Side-chain replacements in a minibinder against a NifU N-terminal domain protein

Target, a NIF system FeS cluster assembly NifU N-terminal domain-containing protein from Gemmatimonadota: MSGKASAASMAAMYQDALLAHHRAPHNRREMGDATASAVHKNPVCGDEIRVMVRVDGDELVDVSFTGRGCSIATASASMMTDATVGQSVGDAVALAEQVERMLTGADGALPDGLAPLRGVAPFAGRHGCARMPWQALREALST

Starting minibinder, 63 residues: DPLLDFDFDRASPAEREEYRREYYRELGIDPEDREQRMSDKALKADLEFIREIVEHRRAAAAQ

A model of the two together, with the target as the first chain:
């Protein structure tokens, strides 16, 4: 089966970066030396994503996730790990807040690595999938 | 489009597995990667998202 103007065209409607992160997620692994972690359930599919961090001083020296979710949740988690490793706790929390504001319609800069998440903004039913890894990150960092 | 028209709720387990493999192939995801295996609910959520994208595009084109 080959839908030249169908499934392949719709897959191309994903931003290439979102698809790449869904296909080969970054930092999807257990973290045995995590200083904190949190689990959030996907309200749409019920699957779980666990975010794990190692914090040294005020720096996130490692960020990873495990679990299964929809393509958006997985891609968002992957991008989140890239964007937050090496950041201070405060900067990582601020970044999570920037993502939430973007999803709810506010204008504002995002780092280039997170720009693909703007593609989710028109699809309100999918915002929960995109925000879930960020919510787990904030919860992990608040403990 | 067979992927867009798939009726997840009425499909047999075998039909859902065939759909999963086809979905992975179209997106370039390794269907044998157990660590990336999506639940039936997650696959259904992705199908619904693709439908939303198509509908969004059609609405924009009608403007």
């Amino acid at each position: 089966m080959s839908g030249k103007a169908s499934a392949a065209s719709m897959a191309a409607m994903y931003q290439d970066a979102l698809l790449a992160h869904h296909r080969a997620p970054h930092n999807r692994r257990e973290m045995g030396d995590a200083t904190a972690s949190a689990v959030h359930k996907n309200p749409v599919c019920g699957d779980e994503i666990r975010v794990m961090v190692r914090v040294d001083g005020d720096e996130l020296v490692d960020v990873s996730f495990t679990g299964r979710g929809c393509s958006i949740a997985t891609a968002s988690a992957s991008m989140m790990t890239d964007a937050t490793v090496g950041q201070s706790v405060g900067d990582a929390v601020a970044l999570a807040e920037q993502v939430e504001r973007m999803l709810t319609g506010a204008d504002g800069a995002l780092p280039d690595g997170l720009a693909p998440l703007r593609g989710v903004a028109p699809f309100a039913g999918r915002h929960g999938c995109a925000r879930m890894p960020w919510q787990a990150l904030r919860e992990a960092l608040s403990t | 489009d067979p992927l867009l028209d798939f009726d997840f709720d009425r499909a047999s387990p075998a039909e859902r597995e065939e759909y999963r493999r086809e979905y992975y192939r179209e997106l370039g995801i390794d269907p044998e990667d157990r660590e990336q295996r999506m639940s039936d609910k997650a696959l259904k959520a992705d199908l619904e998202f693709i439908r939303e994208i198509v509908e969004h595009r059609r609405a924009a084109a009608a403007q």

The site on the target combined a largely hydrophobic surface (Met10, Met13, Tyr14, Leu18, Leu19, Ile72 and Phe123) with loops bearing Cys45 and Cys70 and with polar residues including His22, Arg23, Arg28, Ser71 and Arg126. The starting binder met it mainly through its second helix and the preceding loop. Each candidate was built from, and compared with, the best design so far, termed the incumbent. All structures and binding effects came from computation rather than measurement.

Phe49→Tyr left the design a far stronger predicted binder. In the second helix, both rings lay against target Tyr14, Ile72, Phe123 and Arg126. Elsewhere, binder Leu3 and Leu27 gained contact with target Met10, and binder Tyr23 formed a hydrogen bond to target His22. The added hydroxyl may have suited a pocket with a polar rim, although the unchanged partners did not explain so large a gain. This candidate became the incumbent.

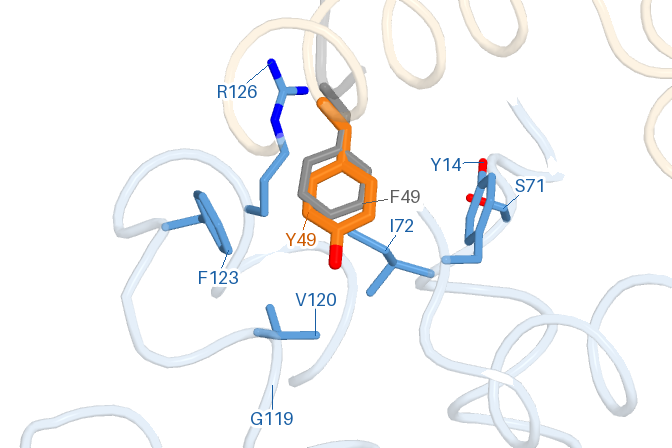
Phe49→Tyr beside target Tyr14, Ile72, Phe123 and Arg126, with the old side chain gray, the new one orange and target residues blue. These views use one predicted model apiece and draw its polar contacts as dashes; only those that persist from model to model count as bonds in the text.

After Leu27→Tyr, Met38→His and Ala42→Arg, predicted affinity was far lower, and the binder could not be placed reliably. Leu27, in the first helix, had touched target Met10, Ala11, Tyr14 and Leu19. Met38, in the loop, had rested on target His22 and Cys70, and Ala42 on the same cysteine. Bulkier or more polar groups probably fitted these close contacts poorly, but no single replacement could be blamed.

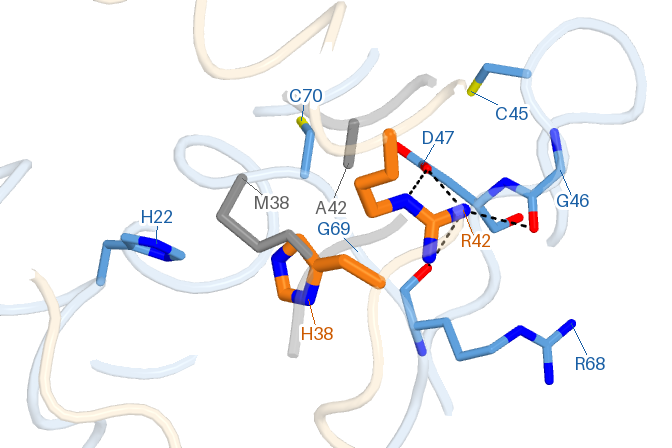
Ala42→Arg and Met38→His near target His22, Cys45 and Cys70.

Bearing Arg37→Tyr, the binder was predicted to bind less strongly. The loop arginine had only grazed target Arg68, whereas the tyrosine settled against it. Aromatic rings often pair well with arginine, so the contacts did not account for the decline.

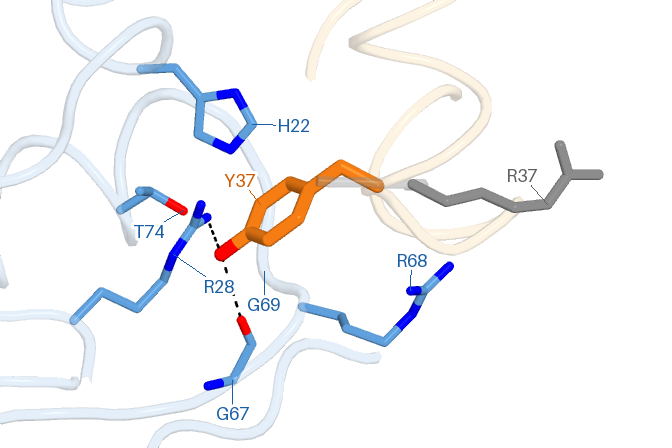
Arg37→Tyr with target Arg28, Arg68 and Gly69.

For modelled binding, Leu3→Val, Ala45→Pro and Asp46→Lys were together very harmful, leaving no dependable pose. Asp46 had hydrogen-bonded to both the side chain and backbone of target Ser71, the backbone of Ala45 had bonded to target Arg126, and Leu3 had touched target Met10. Lysine cannot stand in for a carboxylate as an acceptor, and proline can distort a helix, so either could have unseated the binder.

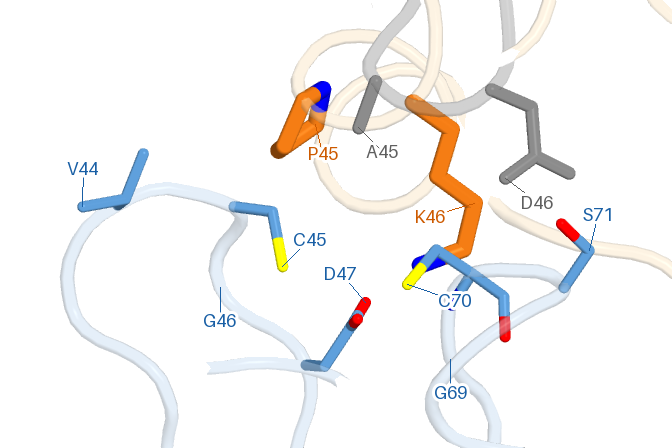
Asp46→Lys and Ala45→Pro, laid onto the incumbent's pose, near target Cys45, Cys70 and Ser71.

Met38→Gln alone made the design a far weaker predicted binder, with no well-defined placement. Methionine had offered target His22 and Cys70 a flexible, nonpolar surface. An amide of similar length apparently could not replace that packing with the rest of this interface unchanged.

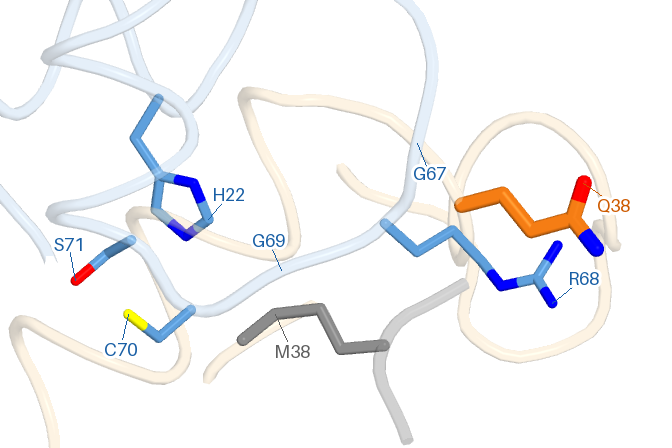
Met38→Gln, superposed on the incumbent's pose, beside target His22, Gly69 and Cys70.

After Leu27→Asp, Arg37→Val and Glu52→Asn, computed affinity was much lower and the binding geometry uncertain. Arg37 had made little contact, but Leu27 had occupied the hydrophobic patch around target Tyr14 and Leu19, and Glu52 had lain against target Phe123 while forming a salt bridge with target Arg126. Placing a charge on the patch and removing the salt bridge were both plausible costs.

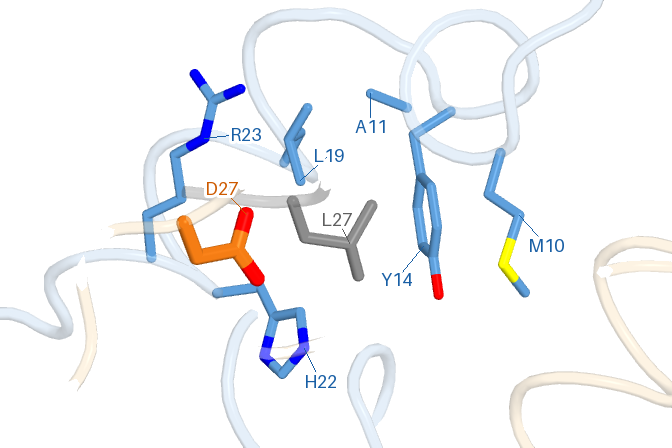
Leu27→Asp, laid onto the incumbent's pose, among target Met10, Ala11, Tyr14 and Leu19.

With Asp1→Asn, the binder was predicted to bind with about the same strength. Either terminal residue only brushed target Ser9 and Met10, suggesting that the charge mattered little. A hydrogen bond from binder Tyr23 to target Tyr14 disappeared without evident cost. The incumbent was retained.

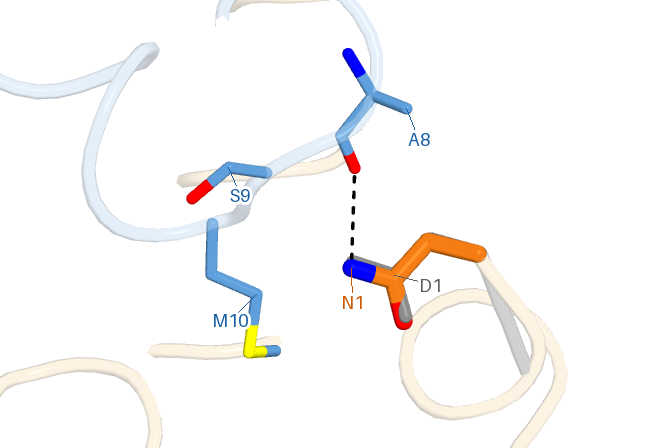
Asp1→Asn next to target Ala8, Ser9 and Met10.

The combination of Glu35→Arg, Asp46→His and Arg57→Leu was very harmful to predicted binding and yielded no credible complex. The backbone of Glu35 had bonded to target Arg28, Asp46 to target Ser71, and Arg57 to the backbone of target Met13. An arginine at position 35 may have repelled target Arg28, while histidine and leucine were unlikely to reproduce the other bonds. These effects could not be separated.

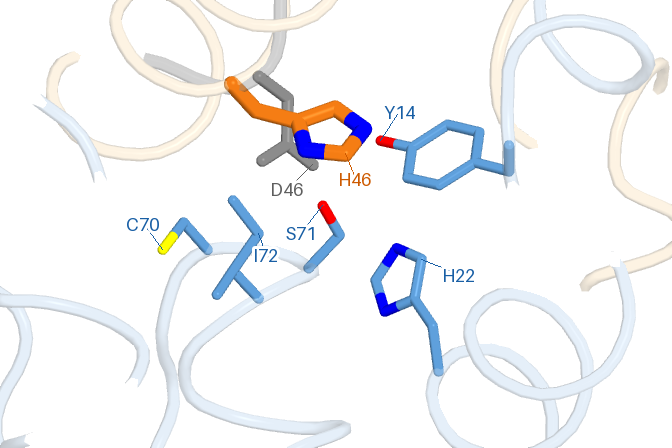
Asp46→His, superposed on the incumbent's pose, with target Cys70, Ser71 and Ile72.

Leu27→Val, Met38→Gln and Lys41→Ala left the design a stronger predicted binder. Val27 gave up target Met10 and Ala11 but kept target Tyr14 and Leu19, along with its backbone hydrogen bond to target Arg23. Gln38 bonded to the backbone of target Gly69, which binder Ala42 now also touched, and Ala41 preserved the contact with target Cys45. Because Met38→Gln alone had been very damaging, its effect depended on the accompanying replacements. The smaller side chains perhaps let the binder settle where the amide found a partner. All three were carried forward.

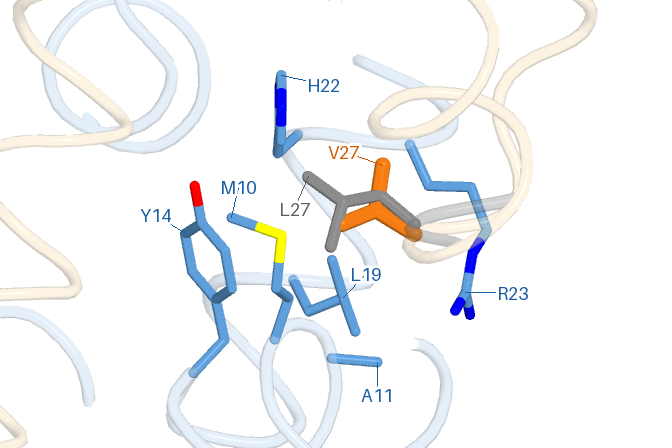
Leu27→Val facing target Tyr14, Leu19 and Arg23.

After Glu26→Ala, Glu48→Tyr and Tyr49→Trp, predicted affinity was higher. Trp49 retained the tyrosine's partners and also reached target Leu18. Ala26 kept target Ala7 but lost target Met10, and Tyr48 merely skimmed target Arg126, with which the glutamate had formed a salt bridge. Fuller occupation of the pocket by the indole may have outweighed these losses, though no candidate isolated it. This design became the incumbent.

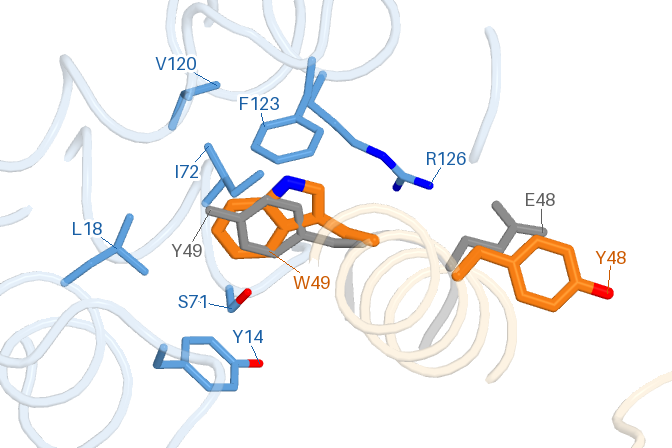
Tyr49→Trp and Glu48→Tyr with target Tyr14, Leu18, Phe123 and Arg126.

Carrying Tyr48→Ser, the binder was predicted to bind far less strongly. Serine made a hydrogen bond to target Arg126, which tyrosine had hardly contacted, and binder Leu3 gained target Ser6. However, binder Trp49 no longer reached target Leu18. Position 48 may have influenced how its neighbour was seated, although the contacts did not fully explain the size of the loss.

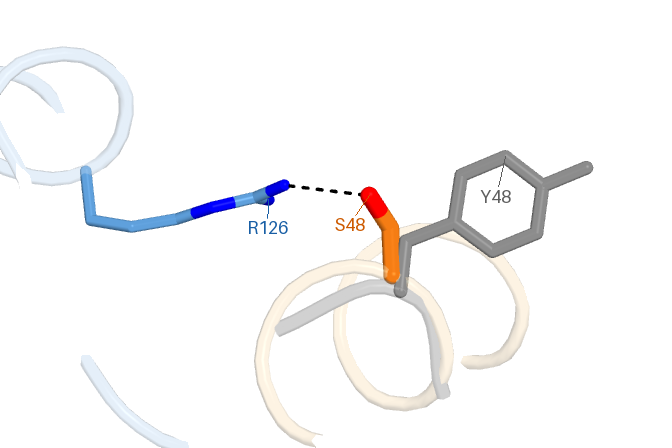
Tyr48→Ser beside target Arg126.

For computed binding, Leu3→His, Glu35→Leu and Gln38→Phe were strongly detrimental, and no reliable arrangement emerged. Phenylalanine lacked the amide with which Gln38 had engaged the backbone of target Gly69, and histidine was a more polar partner than Leu3 for target Met10. Either may have contributed. Glu35 had bonded to target Arg28 through its backbone, so the role of its side chain was less clear.

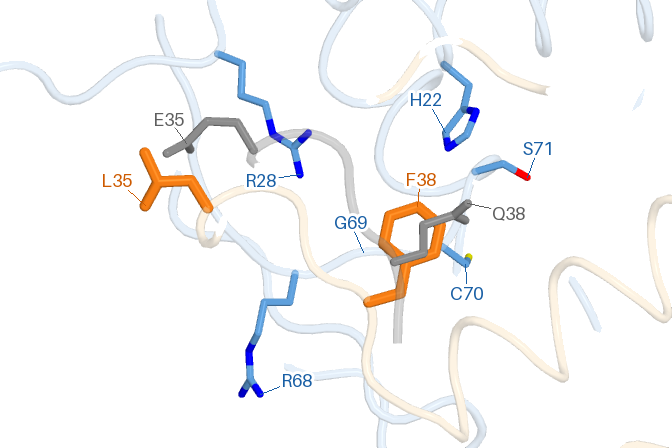
Gln38→Phe and Glu35→Leu near target His22, Arg28 and Gly69.

Asp1→Gln, Ala41→Val and Trp49→Glu produced a far weaker predicted binder that could not be positioned with confidence. Asp1 had been peripheral, and Ala41 had sat against target Cys45. Trp49 had filled the pocket lined by target Tyr14, Leu18, Ile72 and Phe123. A short, charged side chain there seemed the likeliest cause, even with target Arg126 nearby, but was not tested alone.

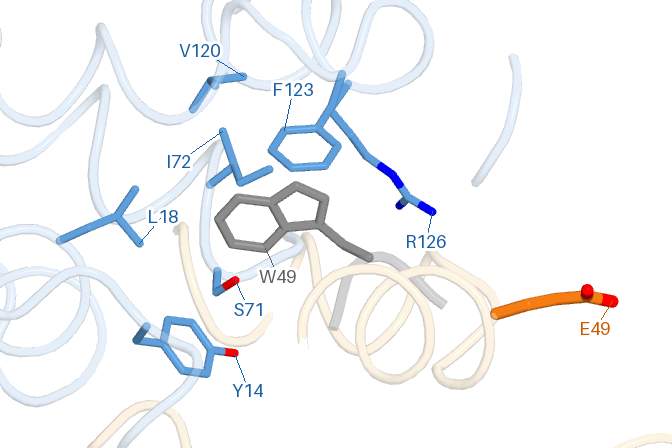
Trp49→Glu, laid onto the incumbent's pose, among target Tyr14, Leu18, Ile72 and Phe123.

After Leu4→Phe, Val27→Asn and Arg34→Tyr, modelled affinity was far lower and the binder shifted on the target. Phe4 lost the leucine's contact with target Met10, and Asn27 kept target Leu19 but lost target Tyr14. Binder Leu3 and Tyr23 also left target Met10, and the latter lost its bond to target Tyr14. Tyr34 newly packed against and hydrogen-bonded to target His22, and further contacts appeared with target Gln15, Arg68 and Cys70. These apparently did not compensate for the loosened hold on the hydrophobic surface.

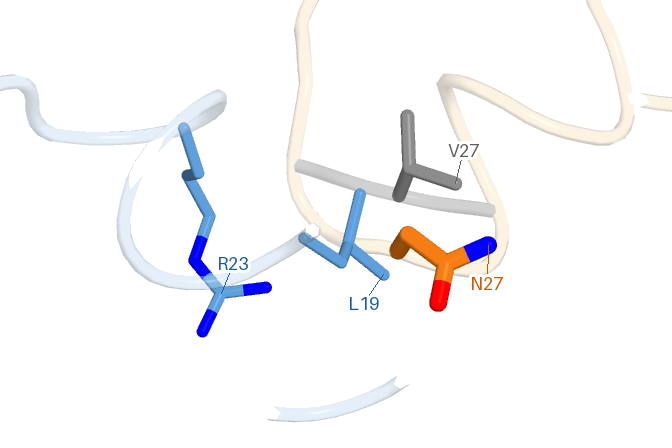
Val27→Asn near target Leu19 and Arg23, with the old binder laid onto the new pose.

Bearing Leu3→Val, Tyr23→Gln and Ile53→Tyr, the binder was expected to bind much less strongly, and its placement was unresolved. Leu3 and Tyr23 had both touched target Met10, and Tyr23 had hydrogen-bonded to target Tyr14 and His22. Ile53 had lain against target Met13 and Phe123. Glutamine may have been too short to preserve those bonds, and tyrosine too large for the isoleucine's space.

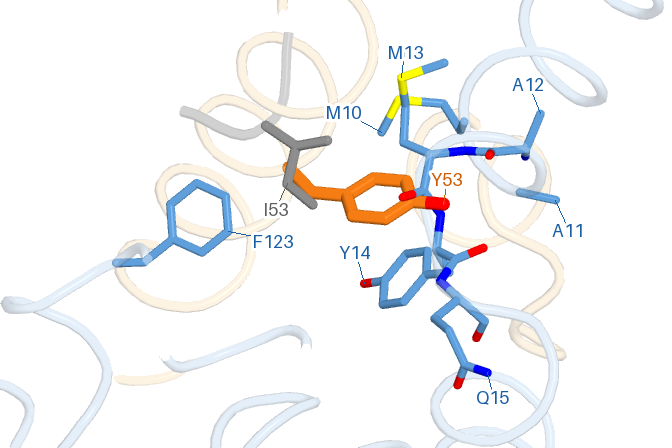
Ile53→Tyr, superposed on the incumbent's pose, near target Met13, Tyr14 and Phe123.

Together, Val27→Met, Glu52→Val and Arg57→Glu were very harmful to predicted binding, giving no trustworthy pose. The set lengthened the side chain facing target Tyr14 and Leu19, removed the salt bridge to target Arg126, and reversed a charge beside target Met13. The lost salt bridge was a plausible contributor, as in the earlier candidate containing Glu52→Asn, but neither isolated it.

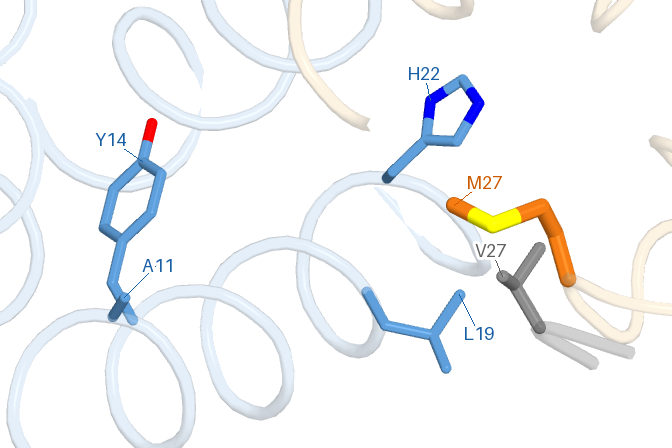
Val27→Met with target Ala11, Tyr14, Leu19 and His22.

Tyr19→Phe, Ser39→Gln and Ala45→Val left the design a much weaker predicted binder. Positions 19 and 39 made only marginal contact before and after. Val45 met target Cys45 and Cys70 but lacked the alanine's backbone bond to target Arg126. Binder Tyr23, Ala41 and Ile50 lost their interactions with target His22, Cys45 and Met10, respectively. The branched valine may have wedged the helix away from its close fit.

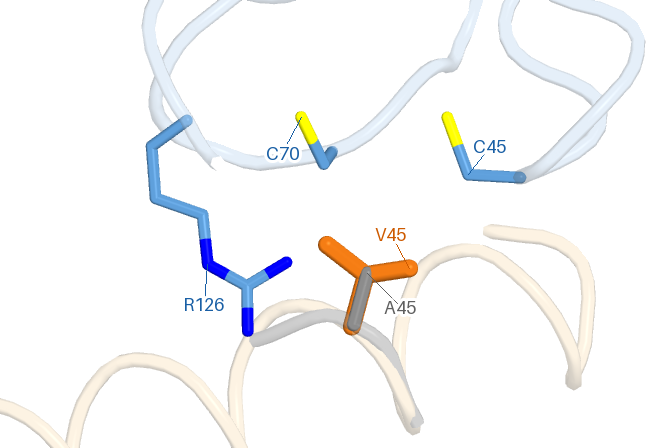
Ala45→Val beside target Cys45, Cys70 and Arg126.

The best design overall was the candidate that introduced Glu26→Ala, Glu48→Tyr and Tyr49→Trp, which also carried Leu27→Val, Met38→Gln and Lys41→Ala. It was predicted to bind far better than the start, with a confidently modelled interface.

Final sequence: DPLLDFDFDRASPAEREEYRREYYRAVGIDPEDREQRQSDAALKADLYWIREIVEHRRAAAAQ

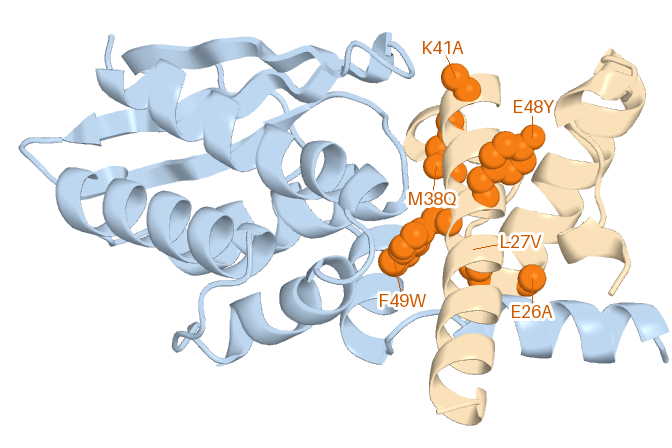
The final complex, with the target pale blue, the binder pale orange and side chains that differ from the start as orange spheres.

For this target, the predictions favored a large aromatic residue at binder position 49, in the pocket formed by target Tyr14, Leu18, Ile72, Phe123 and Arg126. Tyrosine outperformed phenylalanine, and the best design held tryptophan, with tyrosine much preferred to serine at neighbouring position 48. Binder Leu3, Leu4, Tyr23, Val27, Ile50 and Ile53 supplied hydrophobic cover for the surface around target Met10, Met13, Tyr14 and Leu19. The favored designs kept acidic Asp46 for target Ser71 and Glu52 for target Arg126. Small residues at binder positions 41, 42 and 45 suited the target's cysteine-bearing loops, and Gln38 was favored only in company with Val27 and Ala41.

The predictions disfavored charge at binder position 49, polar or bulky residues at 27, added bulk at 42, 45 or 53, and loss of the acids at 46 and 52, although these patterns rested on combined replacements. They also argued against adding peripheral contacts at the expense of the central hydrophobic fit.